The target is a protein from Intrasporangiaceae annotated as polyketide cyclase / dehydrase and lipid transport.

Target sequence: MARISGEVVIRRTPKKVFECVADERNEPSWNPRMKRVELLTPGPVGVGTRWAATAGTPRGSTDMVIEVTGYEPARRLDSVTQLPGMDIVGSVLFQGAPEGTRLRWRWDVRPRGALRAVGPLLGLVGRRQERQAWEGLRRHLEREGVRR

Starting minibinder sequence: DEEEDEESEEIFKEFAERFEEIIEEKKREVRRRAKKRGGRGGSSRYKEAKRIIFKELVEEVFDLVDEYEDYMGDSFYDVLELMLEALIDFALSD

All structures and binding outcomes here come from computation, and none has been measured.

## Trial 1

What does E81Q+L84M+A86Q, in the binder's third helix, do to the starting design?

Result: Predicted binding is weaker. Beforehand, binder E81 forms a salt bridge with target R33 and a hydrogen bond to Q129, L84 nestles among target V118, L121, L122 and V125, and A86 only grazes R59. The mutant cannot be placed reliably on the target. Losing the charge pair or reshaping the hydrophobic contact could be responsible, but the mutations are not tested separately. The starting design remains the working design.

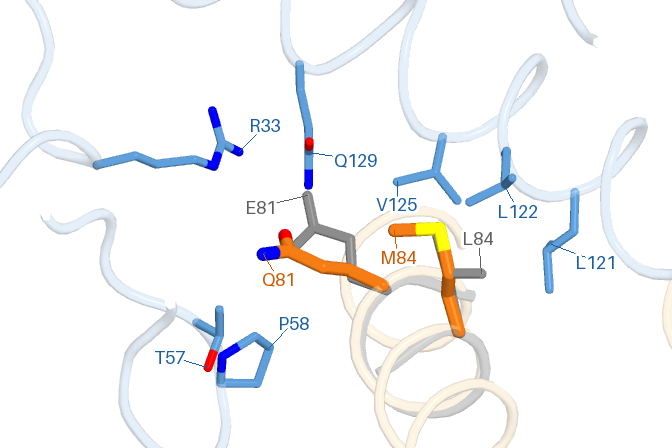
E81Q and L84M near target R33, L121, L122, V125 and Q129, with old side chains gray, new ones orange and target residues blue. Dashes in these pictures mark polar contacts in a single prediction; the discussion ignores those that don't recur across predictions.

## Trial 2

How does L92I, near the binder's C-terminus, compare with the working design?

Result: Predicted binding is about the same. Leucine rests against target P84 and L115, whereas isoleucine only brushes these two and G85. Elsewhere, binder F62 gains contact with target L121 while M83 loses it. This position seems to tolerate a looser fit, and the mutation is not kept.

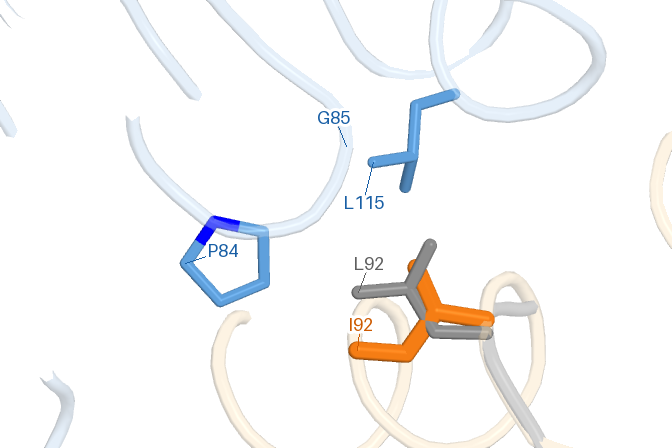
L92I beside target P84, G85 and L115.

## Trial 3

What follows from D89P in the binder's third helix?

Result: The mutation is expected to reduce affinity. D89 makes only slight contact with target R59, yet with proline the model finds no dependable binding arrangement. Proline lacks a backbone amide hydrogen and may distort the helix that carries most of the interface. D89 stays.

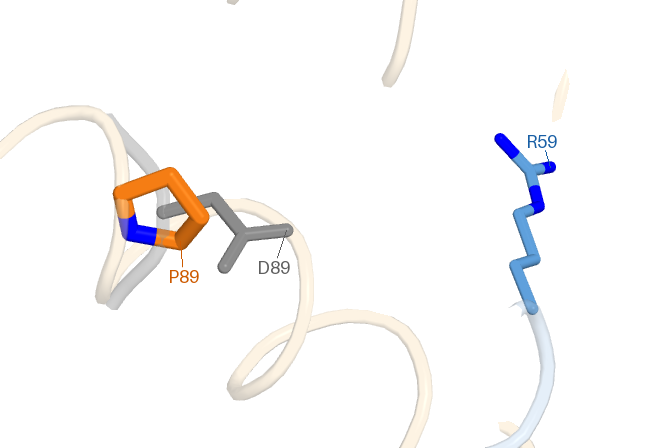
D89P near target R59.

## Trial 4

How does the calculation treat L87Y in the same helix?

Result: It is disfavored. Binder L87 lies against target V118. Tyrosine retains that contact and reaches L121, while binder I88 picks up target M86. The added contacts do not explain the decline, though a bulky ring with a polar hydroxyl may suit this hydrophobic surface less well. Leucine is retained.

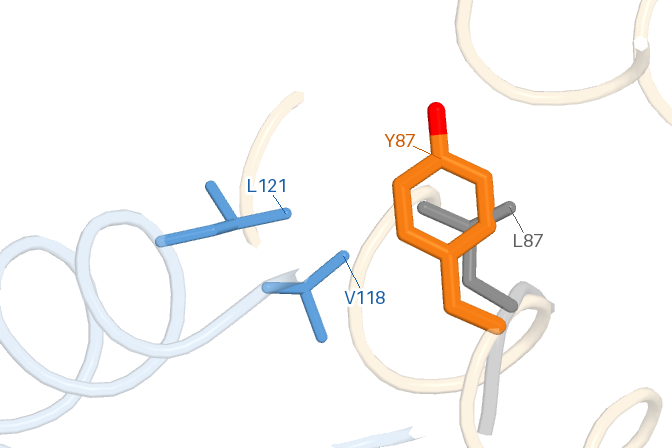
L87Y with target V118 and L121.

## Trial 5

What happens with E85I, also in the third helix?

Result: The change is predicted to weaken binding. Binder E85 lies along a target loop, hydrogen bonding to T57 and to the backbone of R59. Isoleucine touches T57, P58 and R59 but makes neither bond. A branched, nonpolar side chain may fit poorly against the loop's polar groups, and it is not adopted.

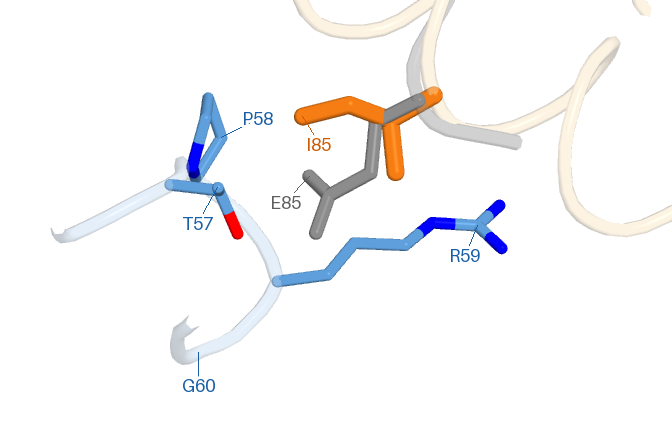
E85I against target T57, P58, R59 and G60.

## Trial 6

How does the binder fare with E81R+L82I+D89E?

Result: This combination is disfavored by the calculation. In the working design, binder E81 pairs with target R33, L82 leans on R59 and D89 skims it. The mutant's placement is too uncertain to assign new contacts. An arginine facing R33 could turn attraction into repulsion, although the other two mutations may contribute. None is kept.

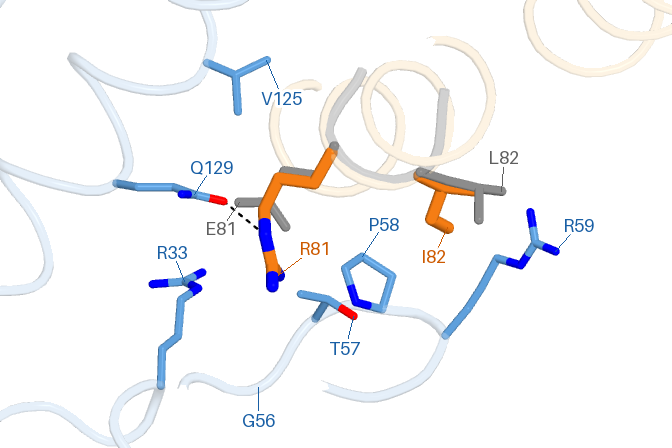
E81R and L82I near target R33, P58, R59 and Q129.

## Trial 7

What is the effect of L82E in the binder's third helix?

Result: Predicted binding is stronger. Leucine contacts target R59, while glutamate sits against P58. The binder's second helix also engages more, with V58 meeting target A117 and F62 meeting P120 and L121. Binder L80 loses its contact with L121, and E85 its packing against T57. A negative charge may suit the neighborhood of R59, though no salt bridge appears, and the wider adjustment could matter too. L82E enters the working design.

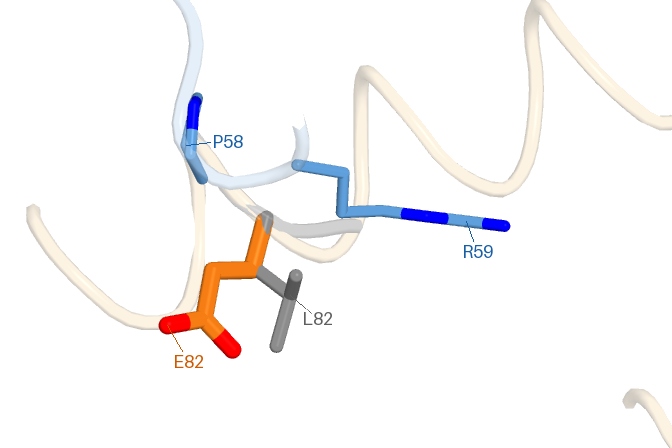
L82E beside target P58 and R59.

## Trial 8

What comes of F62L+Y77W+E81R, spanning the binder's second and third helices?

Result: Predicted binding is far weaker, and no trustworthy complex emerges. Before the change, binder F62 covers target P120 and L121, Y77 contacts L124 and R128, and E81 engages R33, P58, V125 and Q129. Both sets containing E81R do poorly, consistent with repulsion from R33, but the smaller residue at 62 or the larger ring at 77 could share the blame. The set is dropped.

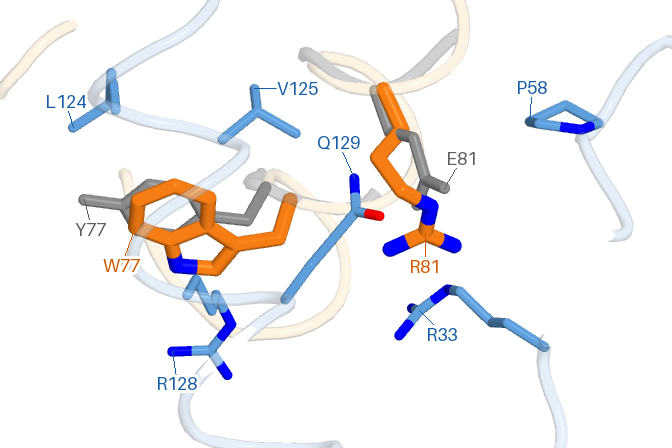
E81R and Y77W near target R33, L124, V125, R128 and Q129.

## Trial 9

How does Y77I in the binder's third helix change the prediction?

Result: It is expected to enhance affinity by a large margin. Tyrosine touches target L124 and R128, and isoleucine keeps both while adding V125. A compact aliphatic side chain probably fits this stretch of target helix more closely than an aromatic ring. The working design now carries Y77I+L82E.

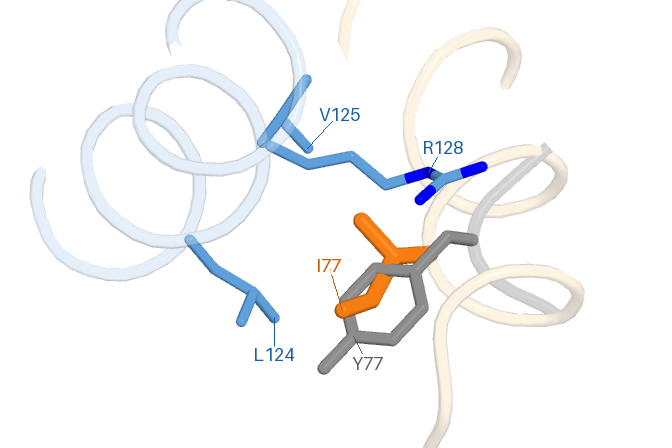
Y77I against target L124, V125 and R128.

## Trial 10

Where does F54L+L80I+E82Q, in the second and third helices, leave the binder?

Result: The set is predicted to weaken binding greatly. Binder residue 54 still touches target A114, residue 80 shifts from L121 to L124, and residue 82 keeps P58 but loses R59.

Other contacts disappear too: binder D74 with target R128, I77 with L124, and M83 with L121. Binder A91 gains A114, but R51 comes close to the like-charged target R116. The losses are widespread and cannot be traced to one mutation. The working design is unchanged.

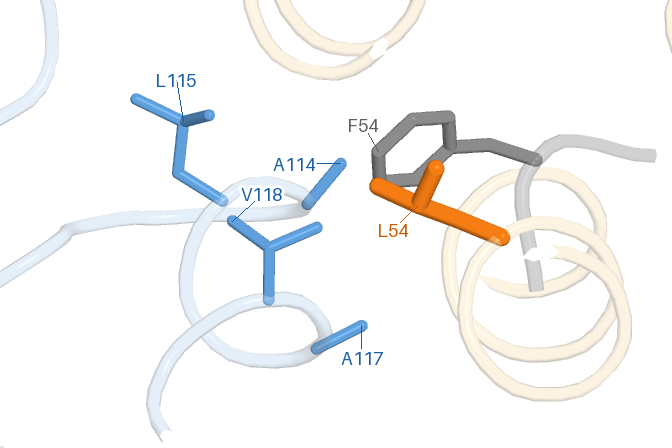
F54L near target A114, L115, A117 and V118.

## Trial 11

What does E85A in the third helix do?

Result: Predicted binding hardly changes. Alanine gives up the hydrogen bonds to target T57 and the R59 backbone, but touches P58 and R59, and binder A86 and D89 also settle against R59. Those bonds therefore seem dispensable, so the earlier penalty for isoleucine may reflect its shape, though that trial used a different working design. E85 stays.

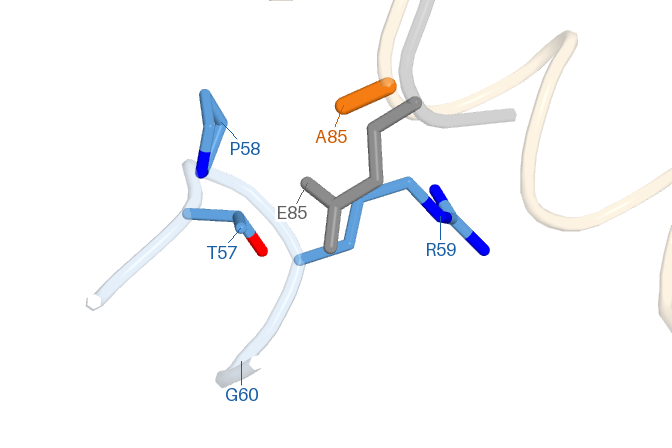
E85A by target T57, P58, R59 and G60.

## Trial 12

How is A86Y, one position along the helix, judged?

Result: The calculation disfavors it. Binder A86 has no consistent contact with the target, while tyrosine lies against target R59 and hydrogen bonds to it. These new contacts leave the decline unexplained, and they show that an extra hydrogen bond need not improve a design. Alanine is retained.

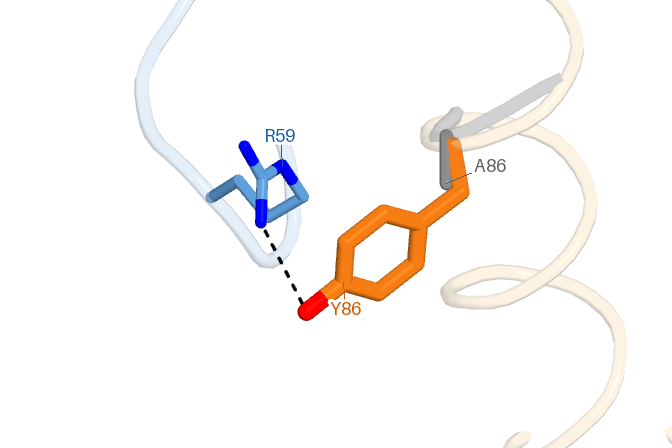
A86Y next to target R59.

## Trial 13

What is predicted for E81D+L84F+L92I, all in the third helix?

Result: A large reduction in affinity is expected, and the binder's position becomes uncertain. Aspartate shortens the side chain that reaches target R33 and Q129. Phenylalanine adds bulk where binder L84 fits among target V118, L121, L122 and V125. Since L92I, beside target P84 and L115, is neutral alone in the starting design, the other two are likelier causes. All three are discarded.

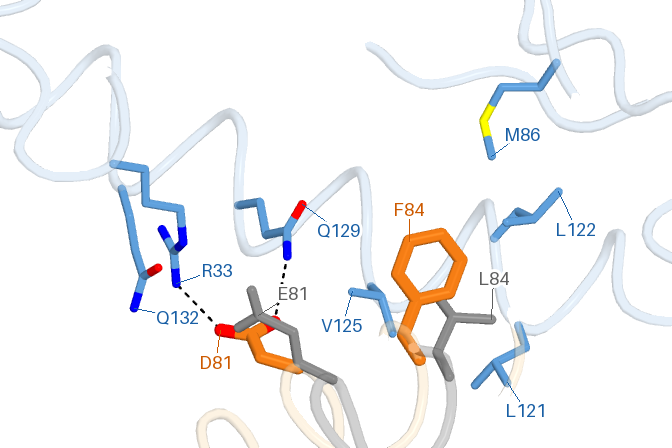
E81D and L84F near target R33, L121, L122, V125 and Q129.

## Trial 14

How does M83L in the binder's third helix compare?

Result: Predicted binding is weaker. Methionine rests on target L121, which leucine scarcely reaches. Both are hydrophobic, so the longer, more flexible methionine probably fits this spot better. M83 remains.

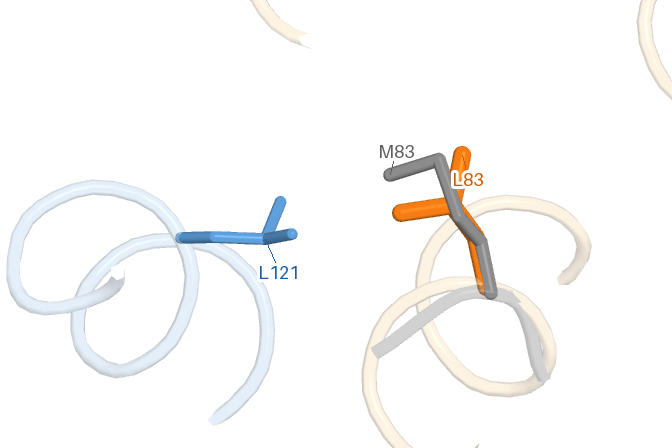
M83L near target L121.

## Trial 15

What happens with D78S+E82Q+M83L in that helix?

Result: The calculation strongly disfavors the combination. Serine loses the salt bridge that binder D78 makes with target R128. Q82 keeps P58 but lets go of R59, while L83 does contact L121 here.

Binder L80 gains target L124, but D74 loses a backbone hydrogen bond with R128, E81 loses V125 and L84 loses V118. Removing two negative charges near target arginines plausibly adds to the cost of M83L, though neither removal is isolated. The set is not kept.

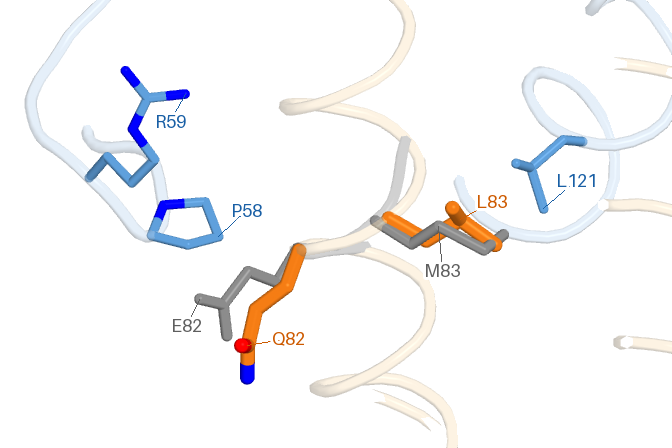
E82Q and M83L with target P58, R59 and L121.

## Trial 16

What is the outcome of E10K+R51D+F62Y, in the binder's first and second helices?

Result: The set is predicted to strengthen binding. Y62 preserves phenylalanine's contacts with target P120 and L121 and adds a hydrogen bond to the backbone of A117. Binder R51 has no lasting contact, and D51 just grazes target A114. Residue 10 stays clear of the target in both forms.

The new bond is a plausible contributor, as is reversing a positive charge that can approach target R116, but credit cannot be divided. All three mutations join the working design.

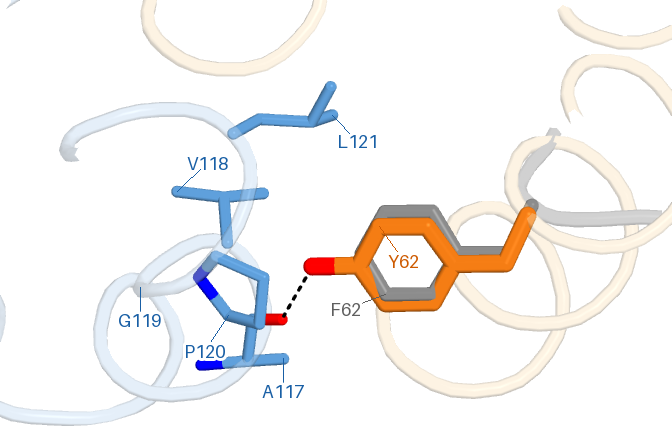
F62Y with target A117, P120 and L121.

## Trial 17

What does L80I in the third helix do alone?

Result: Expected affinity is essentially unchanged. Leucine lightly touches target L124 and V125, and isoleucine does likewise while also brushing L121. Binder M72 loses contact with L124, and D78 its packing against R128. Position 80 appears peripheral in this design, which suggests that L80I is not the main problem in trial 10. Leucine stays.

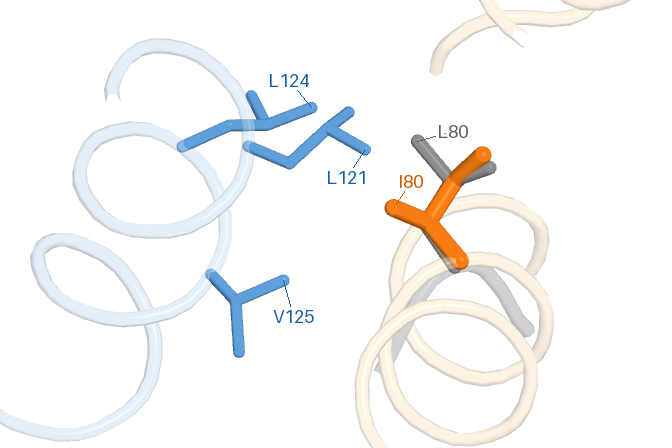
L80I near target L121, L124 and V125.

## Trial 18

How does D89E in the third helix fare alone?

Result: The calculation shows no clear preference. Binder D89 now forms a salt bridge with target R59, and glutamate keeps it while adding side-chain packing. Either acid seems able to supply the charge, and D89 is retained.

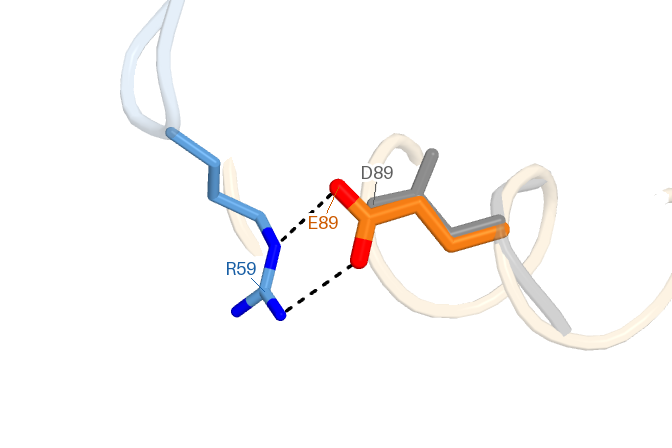
D89E beside target R59.

## What the predictions favor

The best design overall is the one from trial 16, carrying E10K+R51D+F62Y+Y77I+L82E. Its complex is modelled with confidence, and its predicted binding is far stronger than that of the starting design.

Final sequence: DEEEDEESEKIFKEFAERFEEIIEEKKREVRRRAKKRGGRGGSSRYKEAKDIIFKELVEEVYDLVDEYEDYMGDSFIDVLEEMLEALIDFALSD

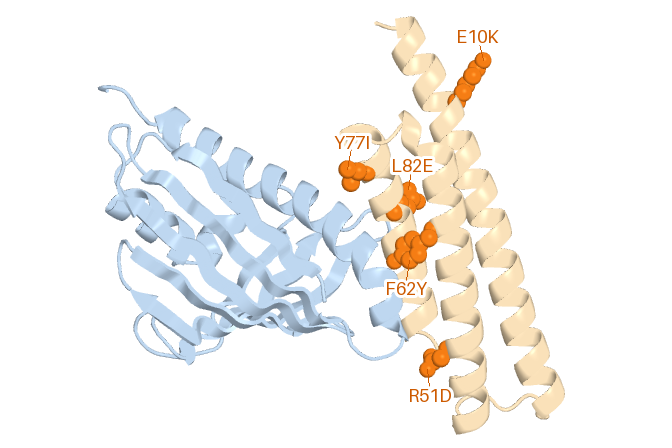
The final complex, with the target pale blue, the binder pale orange and side chains that differ from the start as orange spheres.

The predictions favor well-fitted hydrophobic side chains along the target's helical surface from A114 to V125. Binder L84 sits at the center, flanked by I77, M83 and L87, with I88, A91 and L92 gathered around target L115. Single mutations support isoleucine over tyrosine at 77, methionine over leucine at 83 and leucine over tyrosine at 87. The second helix adds F54, V58 and Y62, the last favored as part of a set.

Around this core, the favored design sets acidic residues near target arginines: D74 with R128 and R131, D78 with R128, E81 with R33, and E82 and D89 near R59. Every set that alters E81 or L84 is disfavored, so both are best preserved, although neither is tested alone.

There is room for leucine or isoleucine at binder positions 80 and 92, glutamate or alanine at 85, and either acid at 89. The predictions argue against isoleucine at 85, tyrosine at 86 or 87, proline at 89, and combinations that strip negative charge from beside the target's arginines.